Engineer: The target is a STAS-like domain-containing protein from Pseudomonas, possibly just one domain, and the binder is a nanobody.

Target: MKPEKVFNVAEYTDTPIGRNSLDGPKNGADYRDNVVVPALVDYQTIKLDFSETIGTTPSFLEEIFGGIIRERILSPAELKRRVIVISKYESVKRNINKYIDEAAAKLN

Starting nanobody: EVQLVESGGGLVQPGGSLTLSCAASGSVISVNFMAWYRQAPGKKRELVAEIESSGRANYMDSVKGRFTISRDNAKNSVYLQMNSLRAEDTAVYYCAALVGSRGEPFKLHWGQGTLVTVSS

The two are predicted to dock like this:
């Protein structure tokens, strides 16, 4: 595995909002499945940089991070270590940890 | 040709309540994601609440328990019930929606904003 890659989320969409295809074509489930999960095959750590977007939403982030846990792709500890978010909003990191922990608590 | 029109802003005392409304009109095939954002003077625009096509709602921490987002799909409308208002809630509130139109990319549309002032 390569050590790290930084993804500019604005290259995917400058409006990273919505959970799945019912919310629009550029959504959390699509980004998870077509960008994040494939990158985890090739890189030890990936960084998702939201700095050039309008910001993101709970629905977009929870689908990515909670979805990885629900599909058992990574453990909570592995996910927190391997996928890092860069955001101007300090609360985003706290909220991501919450999404991961809540999704893990609902398994089994 | 999609337009989002907000209403319901105004001046209110701390502890008061307001209901914001927003309706999508024009050449609308579907309205999927809907949300309320706000922008206070000198600050960045921030998400207040979102409501997914499923009806699932999510809120920023500072408004949880005080604000309720809802939608009326028959009217292509979203509402924000704001209770227990505080001075820090003073901002211009913007409706936002992802709207599908025939032959065009899905696009986030913004209303023009409605001012909420919370002042003693």
């Amino acid at each position: 595995m390569k050590p790290e890659k930084v993804f500019n989320v604005a290259e995917y969409t400058d409006t990273p909002i919505g959970r799945n295809s019912l919310d629009g074509p550029k959504n959390g489930a699509d980004y998870r499945d077509n960008v994040v999960v494939p990158a985890l095959v090739d890189y030890q750590t990936i960084k998702l940089d939201f700095s050039e977007t309008i910001g993101t939403t709970p629905s977009f982030l929870e689908e990515i991070f909670g979805g990885i846990i629900r599909e058992r792709i990574l453990s909570p500890a592995e996910l927190k270590r391997r996928v890092i978010v860069i955001s101007k909003y300090e609360s985003v990191k706290r909220n991501i940890n919450k999404y991961i922990d809540e999704a893990a608590a609902k398994l089994n | 040709e999609v337009q989002l029109v907000e209403s319901g802003g105004g001046l209110v005392q701390p502890g008061g309540s307001l209901t914001l409304s927003c309706a999508a009109s024009g050449s609308v095939i579907s309205v999927n994601f809907m949300a309320w954002y706000r922008q206070a003077p000198g600050k960045k625009r921030e998400l207040v609440a979102e409501i997914e096509s499923s009806g699932r709602a999510n809120y920023m921490d500072s408004v949880k328990g005080r604000f309720t987002i809802s939608r009326d799909n028959a009217k292509n409308s979203v509402y924000l019930q704001m209770n227990s208002l505080r001075a820090e809630d003073t901002a211009v509130y913007y409706c936002a929606a992802l709207v599908g139109s025939r032959g065009e990319p899905f696009k986030l549309h913004w209303g023009q904003g409605t001012l909420v002032t919370v002042s003693s």

Where do they meet?

Analyst: Mainly at the target's loop residues from T15 to P25, plus its I54, T57 and helical P58 and S59. Numbering is sequential along each chain, with no antibody scheme. All structures and effects come from comparing computed models of the interface, not from measurement.

Engineer: What about N to Y at position 32, in CDR1? The asparagine touches target L22 and D23, hydrogen bonding to the L22 backbone.

Analyst: Predicted binding is stronger, so this becomes the working design. Tyrosine lies against target D23 and G24, and the binder's F33 backbone gains a hydrogen bond to D23. A better fit along this loop may outweigh the lost bond.

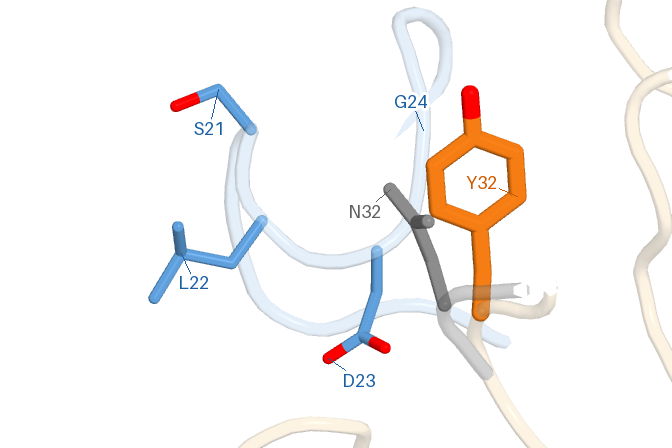
N to Y at position 32 near target S21 to G24, with the old side chain gray, the new orange and target residues blue. Throughout, dashed lines are the polar contacts of just the one model drawn; the discussion ignores those that don't recur across predictions.

Engineer: And V to I at position 31 with E to S at position 52? Binder V31 has no steady contact, while E52, in CDR2, touches target S59 and forms a salt bridge with R19.

Analyst: The design is predicted to bind far worse. No reliable pose emerges. Losing the salt bridge is a plausible cause, but the pair does not isolate it.

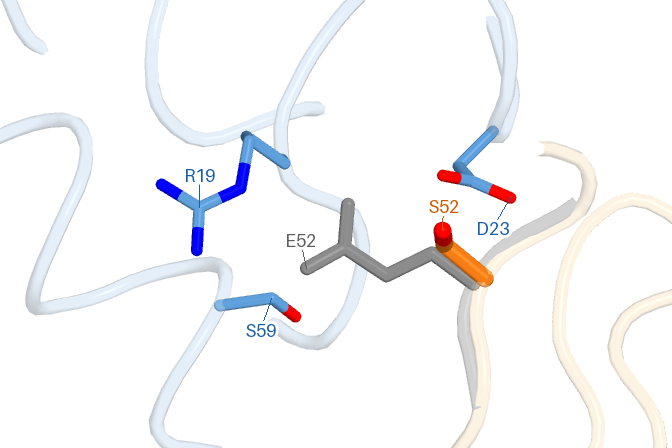
E to S at position 52, laid onto the earlier design's pose, with target R19, D23 and S59.

Engineer: In CDR3, binder L108 rests against target T15, I17 and I54. What does L to V at position 108 do?

Analyst: It is expected to reduce affinity sharply. The nanobody cannot be placed with confidence; perhaps valine is too short to reach this largely nonpolar patch.

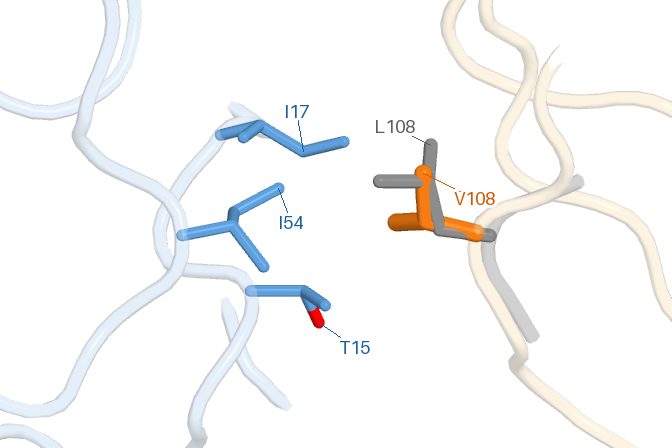
L to V at position 108, with target T15, I17 and I54.

Engineer: Suppose E to S at position 52 comes with F to L at position 106? The glutamate pairs with target R19, and the phenylalanine covers target G24, P25 and K26.

Analyst: Predicted binding is much weaker. There is no dependable pose, and either the missing charge or the missing ring could contribute.

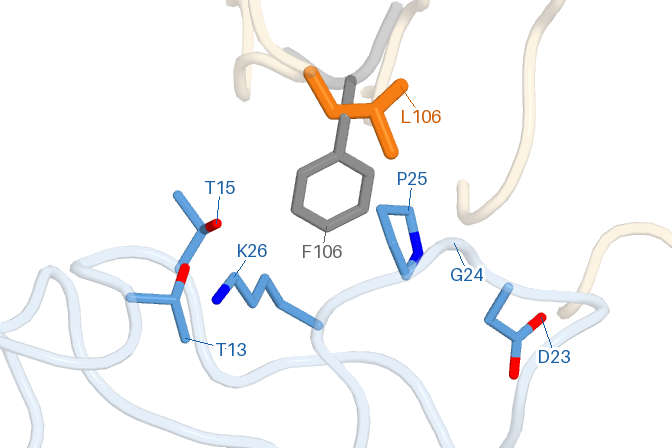
F to L at position 106, with target residues including G24, P25 and K26.

Engineer: How about E to L at position 52 and R to T at position 56? Both original residues touch target R19.

Analyst: The pair is computed to be highly unfavorable. Its placement is uncertain, though leucine's inability to pair with arginine's charge may matter.

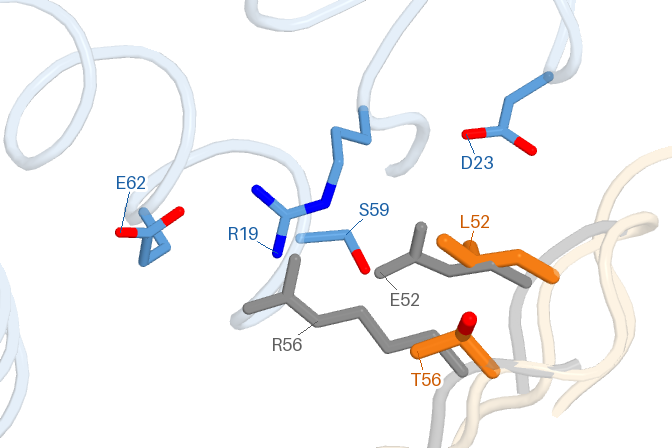
E to L at position 52 and R to T at position 56, with target R19, D23, S59 and E62.

Engineer: And at those same neighbors of target R19, E to T at position 52 with R to W at position 56?

Analyst: The predicted effect is strongly negative, again without a trustworthy pose. This design also lacks the glutamate, but the bulky tryptophan could add its own cost.

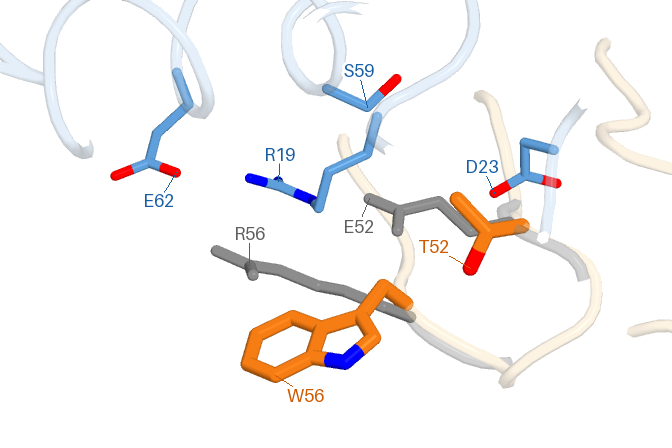
E to T at position 52 and R to W at position 56, laid onto the earlier design's pose, with target R19, D23, S59 and E62.

Engineer: What of S to A at position 53? The serine hydrogen bonds to target D23 and the backbone of target L22.

Analyst: This is predicted to bind better, and A53 joins Y32 in the working design. Alanine nestles against target L22 and keeps its backbone bond to D23, although binder F33 loses its own. A methyl group probably suits the neighboring leucine better than a hydroxyl does.

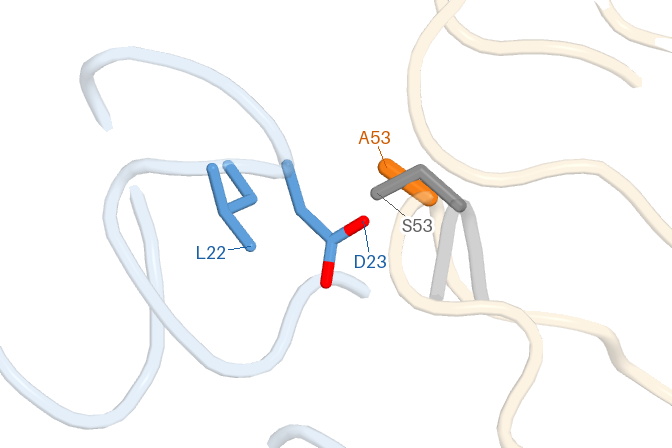
S to A at position 53, with target L22 and D23.

Engineer: What happens with F to K at position 106, where the ring covers target G24, P25 and K26?

Analyst: Predicted binding is far weaker. Lysine touches only target P25, and binder L98 loses contact with target I17. A flexible, charged chain seems a poor replacement for a flat ring over glycine and proline.

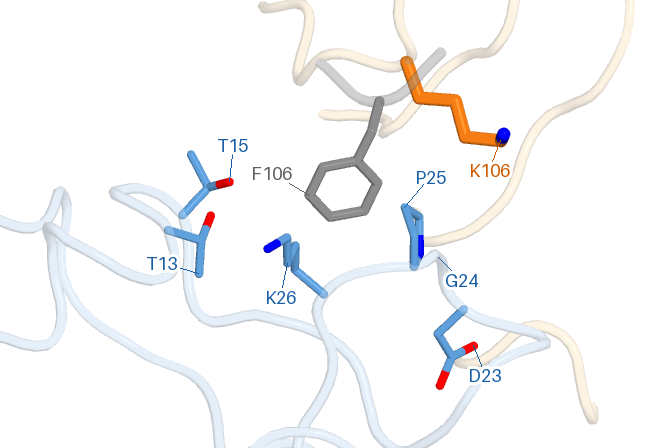
F to K at position 106, with target residues including G24, P25 and K26.

Engineer: Binder N58 sits against target P58. How does N to L at position 58 fare?

Analyst: It is computed to be unfavorable. Leucine still meets the proline, but target T57 loses its contact with binder L47 and its hydrogen bond with binder E50. The cost may lie in disturbing those neighbors.

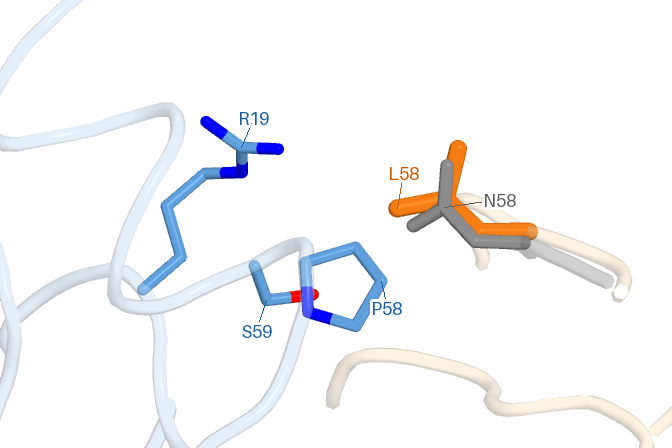
N to L at position 58, with target R19, P58 and S59.

Engineer: What about E to S at position 52 alone? Here the glutamate has both its salt bridge to target R19 and a hydrogen bond to target S59.

Analyst: That is expected to reduce affinity greatly. No convincing pose remains. This substitution suffices by itself, suggesting that those polar interactions anchor CDR2.

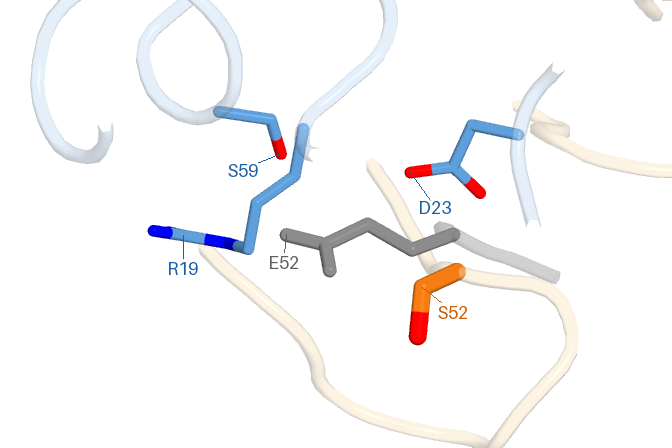
E to S at position 52, with target R19, D23 and S59.

Engineer: And Y to G at position 32 with F to I at position 33? The tyrosine contacts target D23 and G24, the phenylalanine target I17 and T57.

Analyst: Together they are expected to enhance affinity, and both enter the working design alongside A53. Glycine only grazes target L22 and D23, while isoleucine fits against target I17, G18 and D23, with a backbone-to-backbone hydrogen bond to D23. Smaller residues may let CDR1 settle closer, but neither can be credited separately.

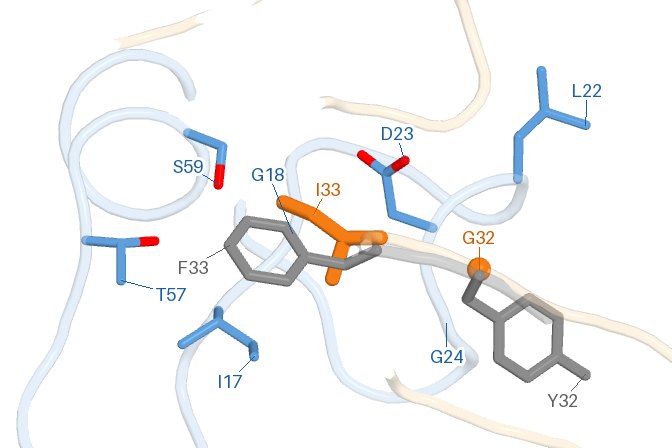
Y to G at position 32 and F to I at position 33, with target residues including I17, G18, L22 and D23.

Engineer: In this working design, binder E52 touches target R19, D23 and S59. What does E to T at position 52 give?

Analyst: A design predicted to bind much worse. Threonine reaches target R19 but makes no salt bridge. A new one between binder R56 and target E62 apparently cannot compensate.

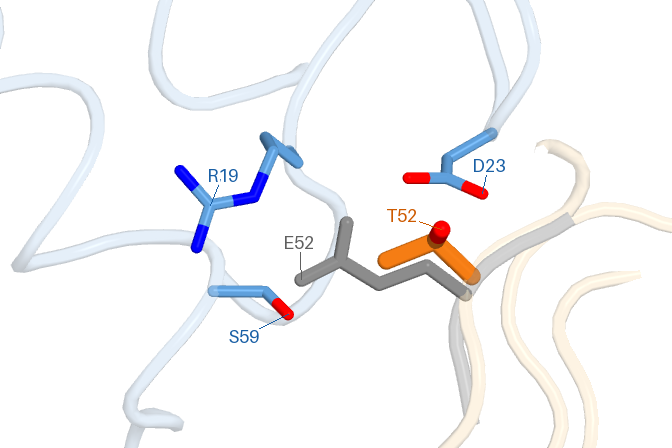
E to T at position 52, with target R19, D23 and S59.

Engineer: How about F to W at position 106, where the ring now lies on target G24 and P25?

Analyst: Predicted binding is essentially unchanged, so the working design keeps F106. Tryptophan covers the same residues, suggesting that either aromatic face serves.

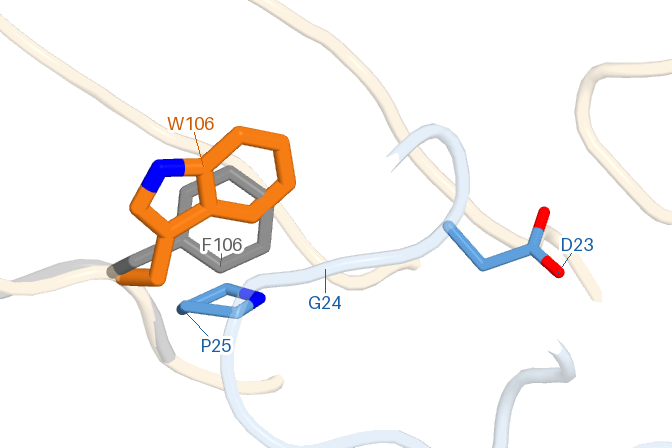
F to W at position 106, with target D23, G24 and P25.

Engineer: And R to S at position 56? That arginine leans against target R19, which is also positive.

Analyst: The predicted effect is about neutral, and binder R56 stays. Serine makes no consistent contact, so lost packing and relieved repulsion may cancel.

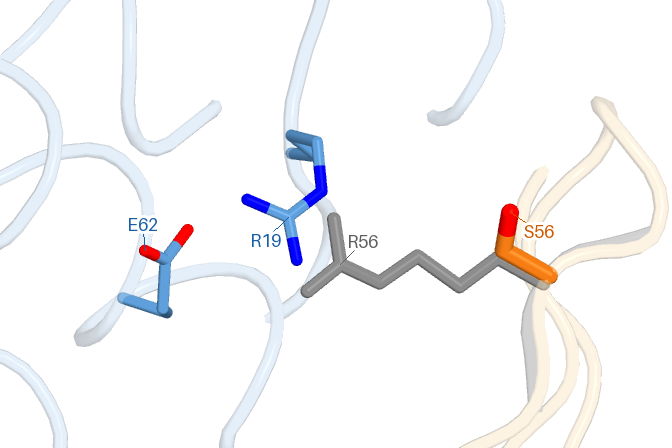
R to S at position 56, with target R19 and E62.

Engineer: With binder G32 and I33 in place, what about E to S at position 52, the salt bridge partner of target R19?

Analyst: It is computed to be very unfavorable. Serine merely brushes target R19, D23 and S59, consistent with a need for glutamate's reach and charge.

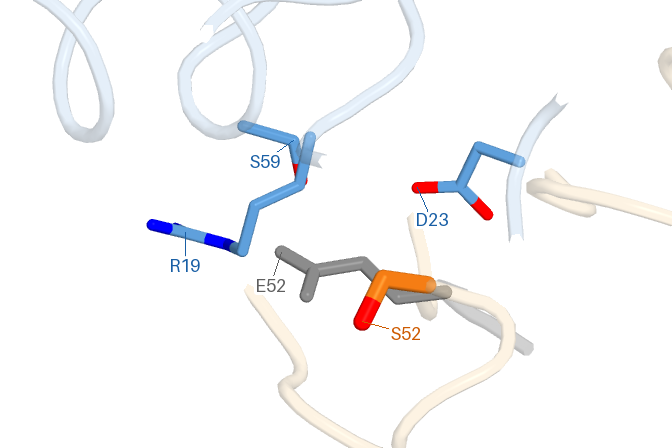
E to S at position 52, with target R19, D23 and S59.

Engineer: What does I to T at position 33 do? The isoleucine touches target I17, G18 and D23.

Analyst: Predicted binding is weaker. Threonine hydrogen bonds to target D23 but gives up isoleucine's packing and the bond between backbones. Nonpolar contact appears more valuable here than a polar side chain.

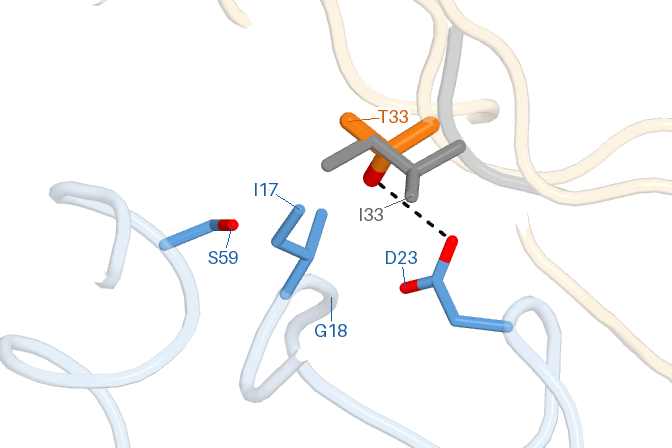
I to T at position 33, with target I17, G18, D23 and S59.

Engineer: Which design comes out best overall?

Analyst: The one that differs from the start by N to G at position 32, F to I at position 33 and S to A at position 53. It is predicted to bind far better than the starting nanobody, with a confidently modelled interface.

Its sequence: EVQLVESGGGLVQPGGSLTLSCAASGSVISVGIMAWYRQAPGKKRELVAEIEASGRANYMDSVKGRFTISRDNAKNSVYLQMNSLRAEDTAVYYCAALVGSRGEPFKLHWGQGTLVTVSS

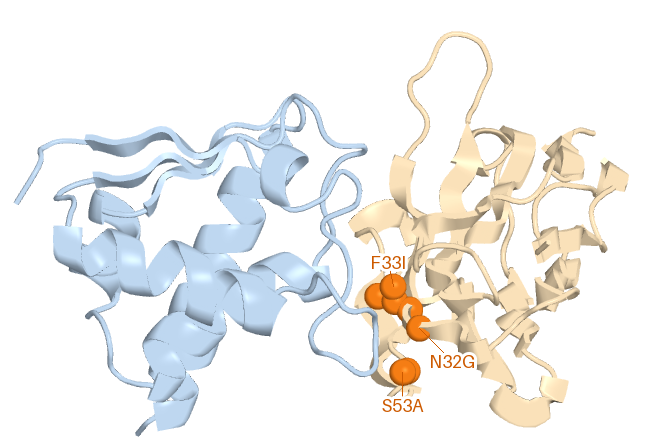
The whole final complex, with the target pale blue, the binder pale orange and side chains that differ from the start as orange spheres.

Engineer: So what does this target want from a binder?

Analyst: The predictions favor glutamate at position 52 facing target R19, an aromatic ring at 106 over target G24 and P25, and leucine at 108 near target T15. Along the target loop from I17 to D23, they favor alanine at 53 and glycine at 32 paired with isoleucine at 33. Binder E50 hydrogen bonds to target T57 and S59, though no substitution tests it, and position 56 tolerates serine.

They argue against neutral replacements at 52, lysine at 106 and the shorter valine at 108, and less strongly against leucine at 58 and threonine at 33.